# Mutational analysis of a nanobody designed against a DUF1330 protein

The target was a bacterial DUF1330 domain-containing protein. The site combined a helical surface with neighbouring strands and presented methionine, leucine and proline side chains alongside several polar ones.

Target sequence: MRIAMSESATLVVTGTPNPNEMESIQGYLQGVMPLLLGAGGKLVKRLKVENVLHGTPSGMAMVMDFDSVEAITTMFASEQYTALIPMRDKGFSAMNILVTRNM

Starting nanobody (VHH) sequence: QVQLQESGGGLVQPGGSLRLSCAASGFTLLPLFDSWVRQAPGEGREWVSYIIWLIDVTYYADSVKGRFTIARDNVKNTLYLLMDSLKSDDTAVYYCARPPVTRDSSGTPVSEQVWGQGTQVTVSS

Modelled complex:
């Protein structure tokens, strides 16, 4: 029996940018996007939150596809990503980073 | 190599409207931050507006807020500045600009900000 190849994965991010922290927003996005693309990520959707009907407020969402869960988790565990966390936390008042698979 | 080219400037009367375009060509990363900057004769460059396309964030200088609108068409790789209710104070060369998009392993930018050649806007009666 052939071992199945790695299943594709989807990164789902929700977050709220802090408009008073533009330098941190820019620094984080300029750092993280090459890391995501370098890990093989492909942008599927970027979404503006029109209304929050229930739950924690969020302003935007982003959906990216990857070849595997490991591609995502390895990148987010890297020293390069870890160095961006201060700018992430300053530039965004809230953020959820979710690694998902198709059911 | 990314190149930026502005167009759409011209001579208009006070109260008039113009749409500036900035076309990008060459190899690019996913654009995250684009801006419009202007320079009047004998003056320094003045920031006008910027957009962070990925998260749909826009900002405007107080002098243009409510009159100017920045927009980006990612399919055409084109940045726009829609200018309404133009005043003589808006007379300037308008440039589009992009910040550095590459960083070294420490997160330090290694490329320079990219500028276009500018397009002249003249508001005169």
């Amino acid at each position: 029996m052939r071992i199945a190849m790695s299943e594709s994965a989807t990164l789902v991010v929700t977050g709220t940018p802090n408009p008073n922290e533009m330098e941190s927003i820019q620094g984080y996005l300029q750092g993280v996007m090459p890391l995501l693309l370098g890990a093989g990520g492909k942008l599927v959707k970027r979404l503006k939150v029109e209304n929050v009907l229930h739950g924690t407020p969020s302003g935007m969402a982003m959906v990216m596809d990857f070849d595997s869960v490991e591609a995502i988790t390895t990148m987010f565990a890297s020293e390069q990503y870890t160095a961006l966390i201060p700018m992430r936390d300053k530039g965004f008042s809230a953020m959820n980073i979710l690694v998902t698979r198709n059911m | 190599q990314v190149q930026l080219q502005e167009s759409g400037g011209g001579l208009v009367q006070p109260g008039g409207s113009l749409r500036l375009s900035c076309a990008a060509s060459g190899f690019t990363l996913l654009p995250l931050f684009d801006s419009w900057v202007r320079q009047a004769p004998g003056e320094g460059r003045e920031w006008v507006s910027y957009i962070i396309w990925l998260i749909d964030v826009t900002y405007y200088a107080d002098s243009v807020k409510g009159r100017f609108t920045i927009a980006r068409d990612n399919v055409k790789n084109t940045l726009y500045l829609l200018m309404d209710s133009l005043k003589s104070d808006d007379t300037a060369v308008y440039y589009c600009a992009r910040p550095p998009v590459t960083r070294d392993s420490s997160g330090t930018p290694v490329s320079e900000q990219v500028w276009g050649q500018g397009t002249q806007v003249t508001v005169s009666s």

All structures and outcomes described here were predicted by computation, and none was measured. Residues were numbered sequentially along each chain, without an antibody numbering scheme.

The starting binder engaged the site through two loops. In CDR1, L32 and F33 lay against the helical surface, while CDR2 extended from target P17 and M22 to target L43, R46, M60 and M62. All mutations were in the binder. Each design was built on and compared with the reference, the best design up to that point.

## Design 1

With L32→K + D56→R, computed binding went down sharply. Binder L32 had rested on target L29 and M33, whereas D56 had only grazed target R46 and K48. The variant could not be placed reliably. A charge on the hydrophobic patch may have been costly, as may an arginine beside two basic residues, but the effects were not separated.

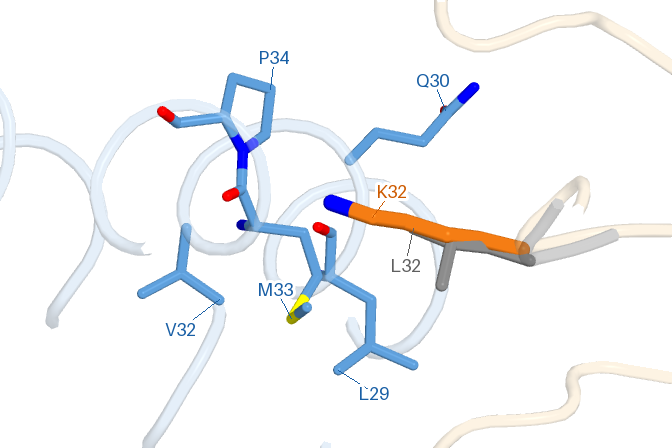
L32→K laid onto the earlier pose, with the old side chain gray, the new one orange and target residues, including L29 and M33, blue. Throughout, dashed lines are the polar contacts of just the one model drawn; the text follows the consensus of the predictions, so the two can differ.

## Design 2

S111→A sent computed binding up by a large margin, and this design became the reference. In CDR3, serine had made no consistent contact, and alanine only brushed target P34. The pose shifted, however, bringing binder F33 onto target Q30, I52 onto target Q26 and V101 onto target P34, while some CDR2 contacts were lost. Removing the hydroxyl may have let CDR3 settle nearer the helix; the alanine's own contact hardly explained the gain.

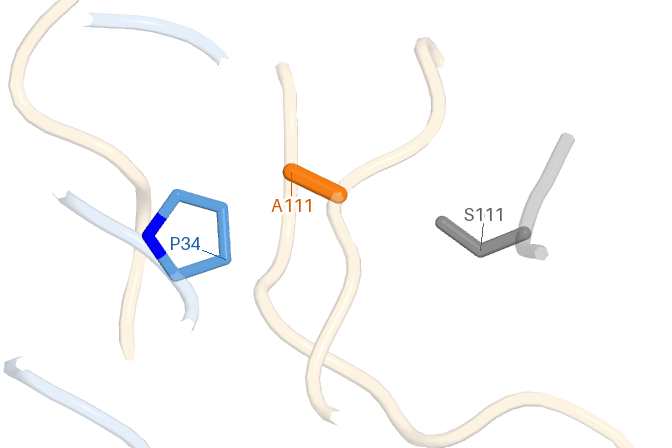
S111→A beside target P34, with the old binder laid onto the new pose.

## Design 3

Computed binding went down steeply with L54→V alone. This CDR2 leucine had spanned target M33, L43 and M62, linking helix and strands. Valine reached target R46 and M62, the pose shifted, and binder L30 and P31 lost target M33. The shorter side chain was probably unable to fill the same hydrophobic space.

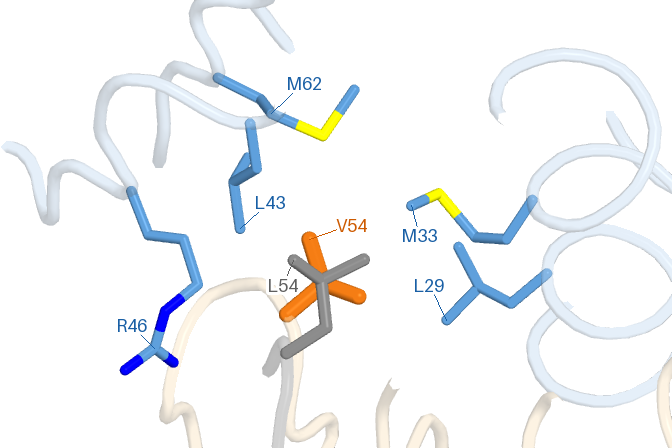
L54→V among target L29, M33, L43, R46 and M62.

## Design 4

The combination T28→W + P31→V + F33→Q + P109→I brought computed binding down. Binder T28 and P31 had touched target L37 and M33, respectively, but neither replacement held a contact. Binder Q33 hydrogen-bonded to target Q26 while giving up Q30, and I109 met target P34 and L37 instead of P34, L35 and G38. Thinner CDR1 packing was a plausible cause, although no single mutation could be blamed.

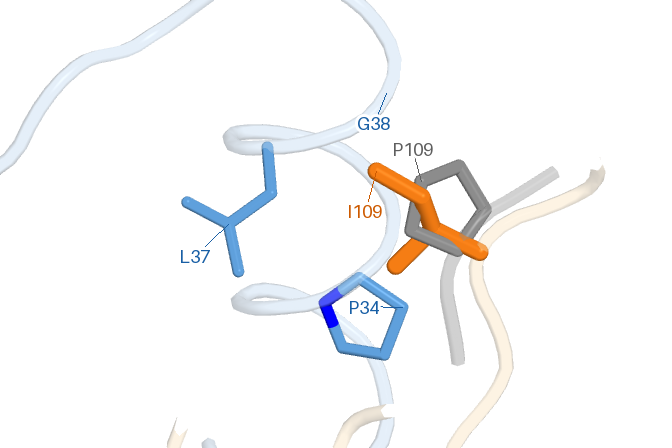
P109→I near target P34, L37 and G38, with the old binder laid onto the new pose.

## Design 5

I55→E drove computed binding far down. The isoleucine had sat against target L29 and M60; glutamate found no stable partner, and the binder adopted a different pose. Burying a carboxylate among nonpolar side chains strips it of water without compensation, which likely accounted for the loss.

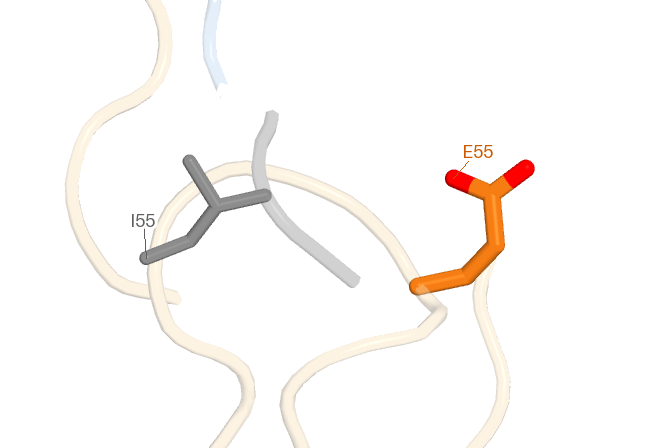
I55→E with the old binder laid onto the new pose and no target residue near enough to draw.

## Design 6

After I52→N + V110→T, computed binding went down greatly. Binder I52 had leaned on target Q26, while V110 had been at the fringe of target P34. No dependable pose emerged. Both mutations added polarity, and the closer contact of position 52 made it the likelier, though unproven, source of the loss.

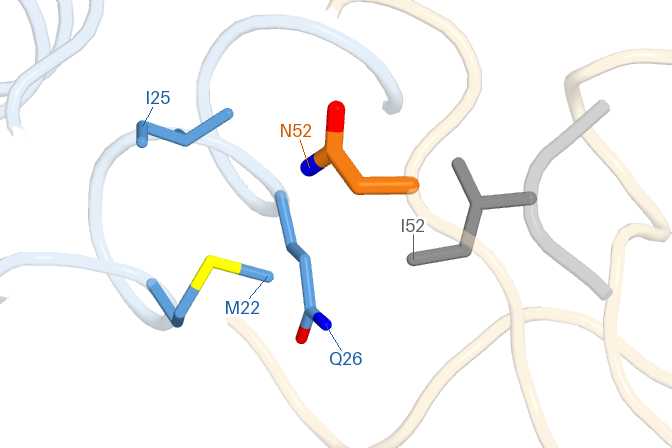
I52→N near target M22, I25 and Q26.

## Design 7

L32→R + I52→L + L54→E + Y59→T took computed binding far down. Binder L32 and L54 had together covered target L29, M33, L43 and M62, with I52 against target Q26 and Y59 only marginally involved. The variant's placement was too uncertain to assign contacts. Two new charges on the hydrophobic centre offered a likely explanation and could have masked any effect of the other mutations.

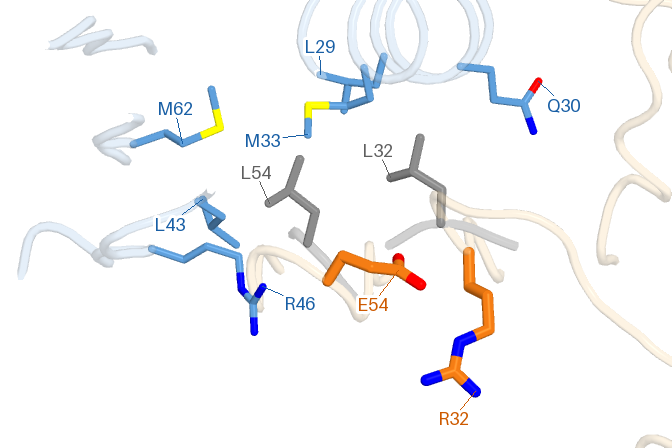
L54→E and L32→R with target L29, Q30, M33, L43, R46 and M62.

## Design 8

Computed binding went down with L32→I + W53→Y. Binder I32 kept the leucine's contacts with target L29 and M33. Y53 preserved the backbone hydrogen bond to target R46 but no longer reached target L43, suggesting that the larger tryptophan ring had been useful. The pose also shifted, separating binder L30 and P31 from target M33.

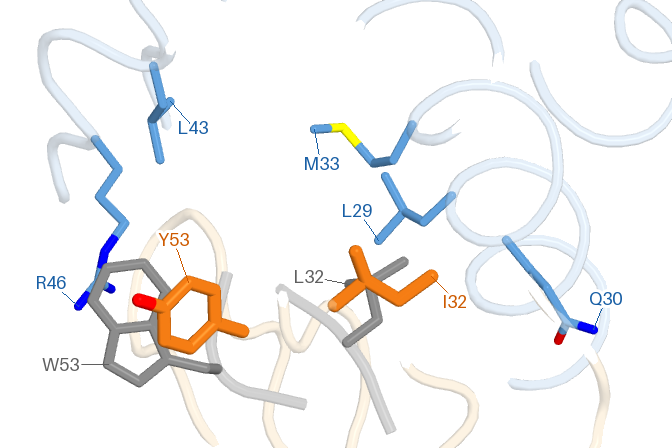
L32→I and W53→Y with target L29, Q30, M33, L43 and R46.

## Design 9

On its own, P109→M moved computed binding down. Methionine retained target P34 and G38 and exchanged L35 for L37, but binder R103 lost its hydrogen bond to the backbone of target G38, and contacts in the other loops lapsed. Proline's rigid ring may have held CDR3 in a shape that a flexible side chain could not maintain.

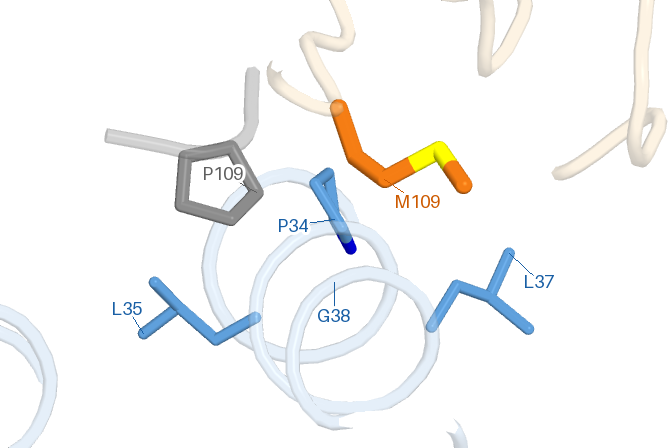
P109→M beside target P34, L35, L37 and G38.

## Design 10

With F33→R + L54→I, computed binding went down substantially. Binder R33 hydrogen-bonded to target Q26, replacing the ring's packing against Q26 and Q30. Binder I54 gained target L29 and R46 but lost M33, as valine had, and V101 and R103 in CDR3 lost their helix contacts. The parallel with design 3 suggested that a β-branched residue fitted position 54 poorly.

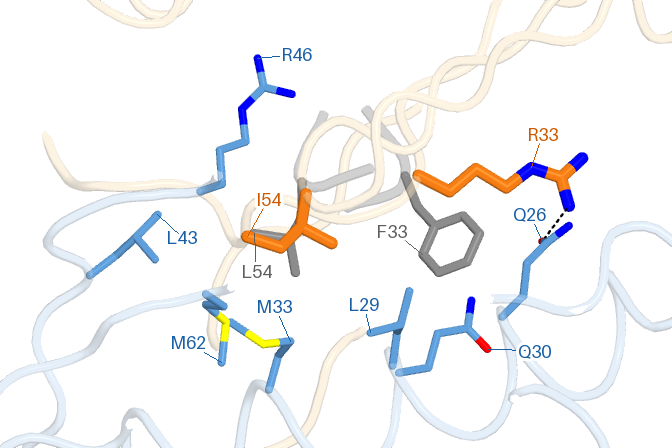
L54→I and F33→R with target residues including Q26, Q30, M33 and M62.

## Design 11

Computed binding went up with F33→R + P99→D, and both mutations were carried into the new reference. Binder R33 lay against target Q26, which D99 now lightly touched. CDR1 rearranged: binder L29 and L30 gained target L37, and L32 traded target L29 for Q30. Aspartate may have helped accommodate the arginine's charge. The result also pointed to L54→I as the likelier liability in design 10, although arginine was never tested alone.

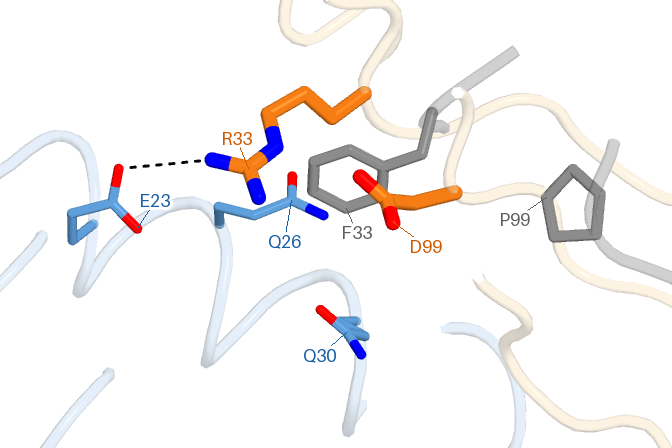
F33→R and P99→D near target E23, Q26 and Q30.

## Design 12

L32→Q + Y50→T pushed computed binding sharply down. Binder L32 had contacted target Q30 and M33, whereas glutamine only skimmed target Q26 in a shifted pose. T50 still met target M22. Loss of nonpolar cover over target M33 was a plausible cause, consistent with designs 1 and 7, but the smaller residue at position 50 may have contributed.

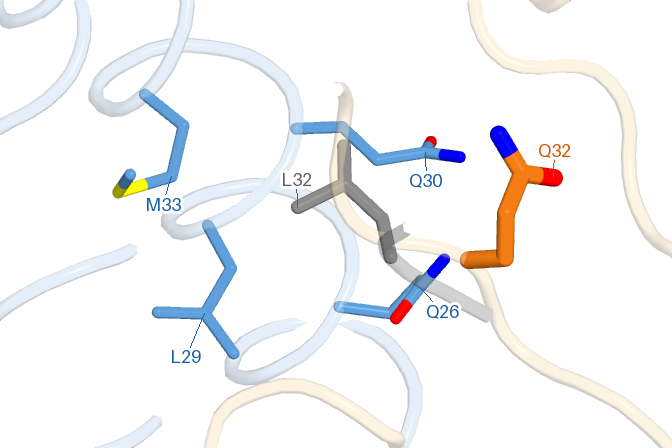
L32→Q with target Q26, L29, Q30 and M33.

## Design 13

For R33→W + I52→P, computed binding went far down. Tryptophan maintained contact with target Q26, but proline kept only M22 of the target M22, I25 and Q26 surface that isoleucine had covered. Binder W53 and L54 both lost target L43, so proline may also have distorted the adjoining CDR2 backbone.

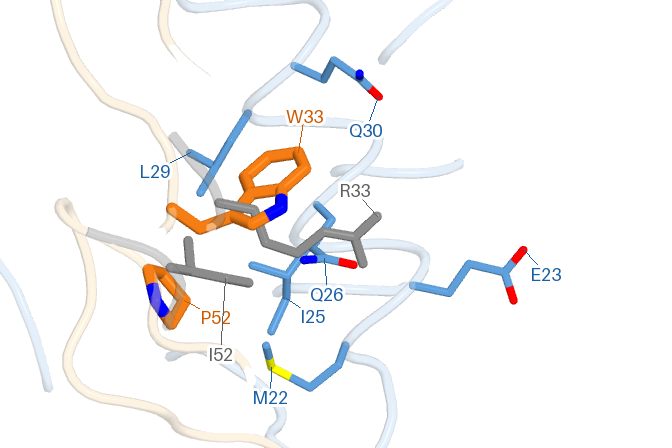
R33→W and I52→P with target residues including M22, E23, I25 and Q26.

## Design 14

Computed binding went down heavily with R33→Y + D99→R + P109→Y + V110→N. Binder Y33 and R99 both formed hydrogen bonds to target Q30, and positions 109 and 110 kept their partners. Meanwhile, binder L29 and L30 lost target L37, and I52 lost target Q26. The new hydrogen bonds apparently did not compensate, and the contacts singled out no mutation.

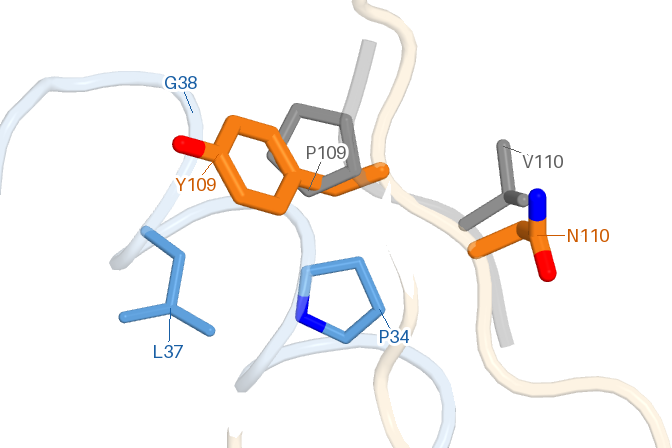
P109→Y and V110→N beside target P34, L37 and G38.

## Design 15

I52→L + I55→L + V57→L + P100→M brought computed binding up, and all four entered the reference. Binder L52 retained target M22, I25 and Q26. L55 added target F92 to P17, L29 and M60, and L57 added target P17 to M22. M100 made no persistent contact, and binder L54 lost target L43. Fuller hydrophobic packing by CDR2 probably helped, but the gain belonged to the set as a whole.

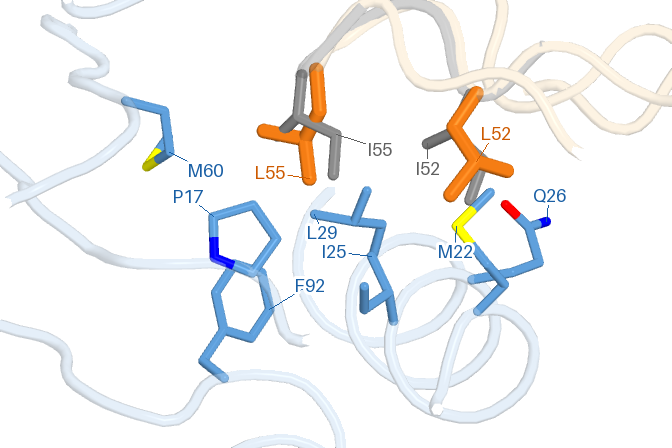
I55→L and I52→L with target residues including P17, M22, I25, M60 and F92.

## Design 16

With Y50→I + L54→W, computed binding went down. Binder Y50 had rested on target M22 and hydrogen-bonded to target E23; isoleucine lost the bond and most of the packing. W54 kept the leucine's partners and added target L43, but binder W53 lost that residue and L55 lost target L29. The bulky ring may have crowded its neighbours. A new salt bridge between binder D56 and target K48 did not offset the losses.

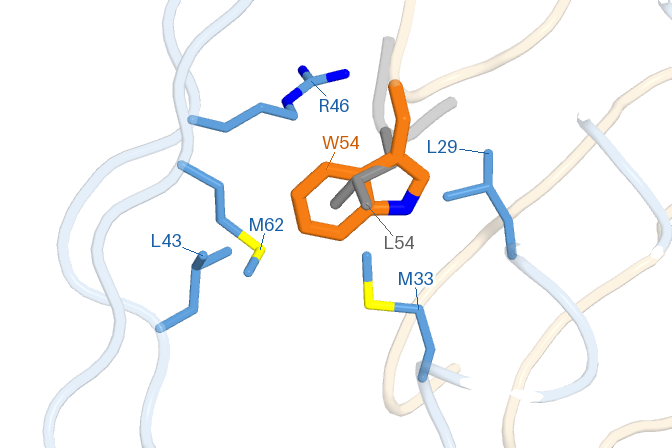
L54→W among target L29, M33, L43, R46 and M62.

## Design 17

R33→F + L52→I + L55→I + D99→P, which restored four starting residues, sent computed binding steeply down. Phenylalanine regained target Q30 but removed the salt bridge that binder R33 made with target E23 in the reference. Binder I52 lost target Q26, and I55 lost target L29 and F92. Both charge pairing and leucine shape may therefore have mattered, in unresolved proportions.

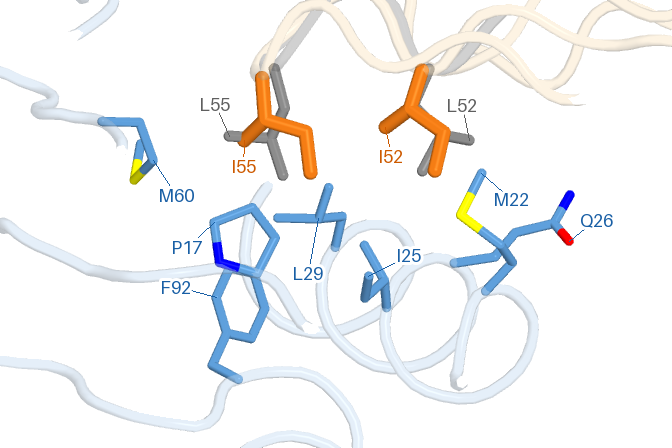
L55→I and L52→I with target residues including P17, Q26, L29, M60 and F92.

## Final design and preferences of the target

Design 15 was the best overall, with computed binding far above that of the start. It carried F33→R + I52→L + I55→L + V57→L + P99→D + P100→M + S111→A.

Final sequence: QVQLQESGGGLVQPGGSLRLSCAASGFTLLPLRDSWVRQAPGEGREWVSYILWLLDLTYYADSVKGRFTIARDNVKNTLYLLMDSLKSDDTAVYYCARDMVTRDSSGTPVAEQVWGQGTQVTVSS

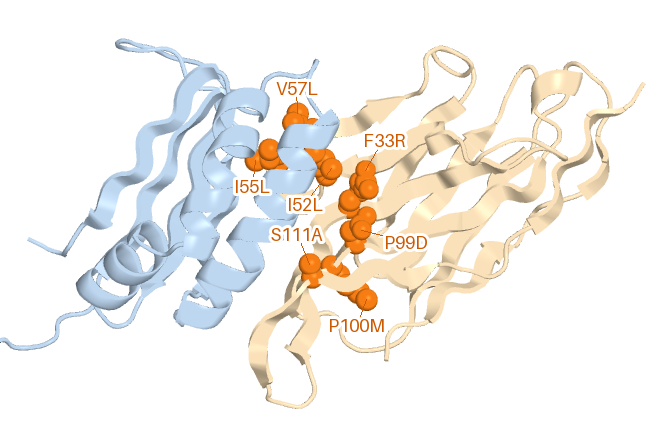
The final complex, with the target pale blue, the binder pale orange and side chains that differ from the start as orange spheres.

The predictions favored a hydrophobic CDR2 at the centre of the interface. Binder L54 bridged target L29, M33 and M62, and L55 reached target M60 and F92. Binder L52 and L57 covered the area around target M22, while the large W53 ring lay on target L43 and R46. Along the helix, the preferred binder placed CDR1 leucines at positions 29, 30 and 32 over target M33 and L37, and compact V101 and P109 against target P34. Alanine at binder position 111 was the only gain isolated to one mutation.

Polar groups were favored at the edge, where binder R33, introduced together with D99, and Y50 both engaged target E23. The predictions argued most directly against shortening binder L54, charging position 55 or replacing P109. Combined mutations also weighed against polar or charged residues at 32, asparagine or proline at 52, and β-branched, charged or oversized residues at 54. Extra hydrogen bonds or salt bridges did not rescue computed binding when hydrophobic packing was lost.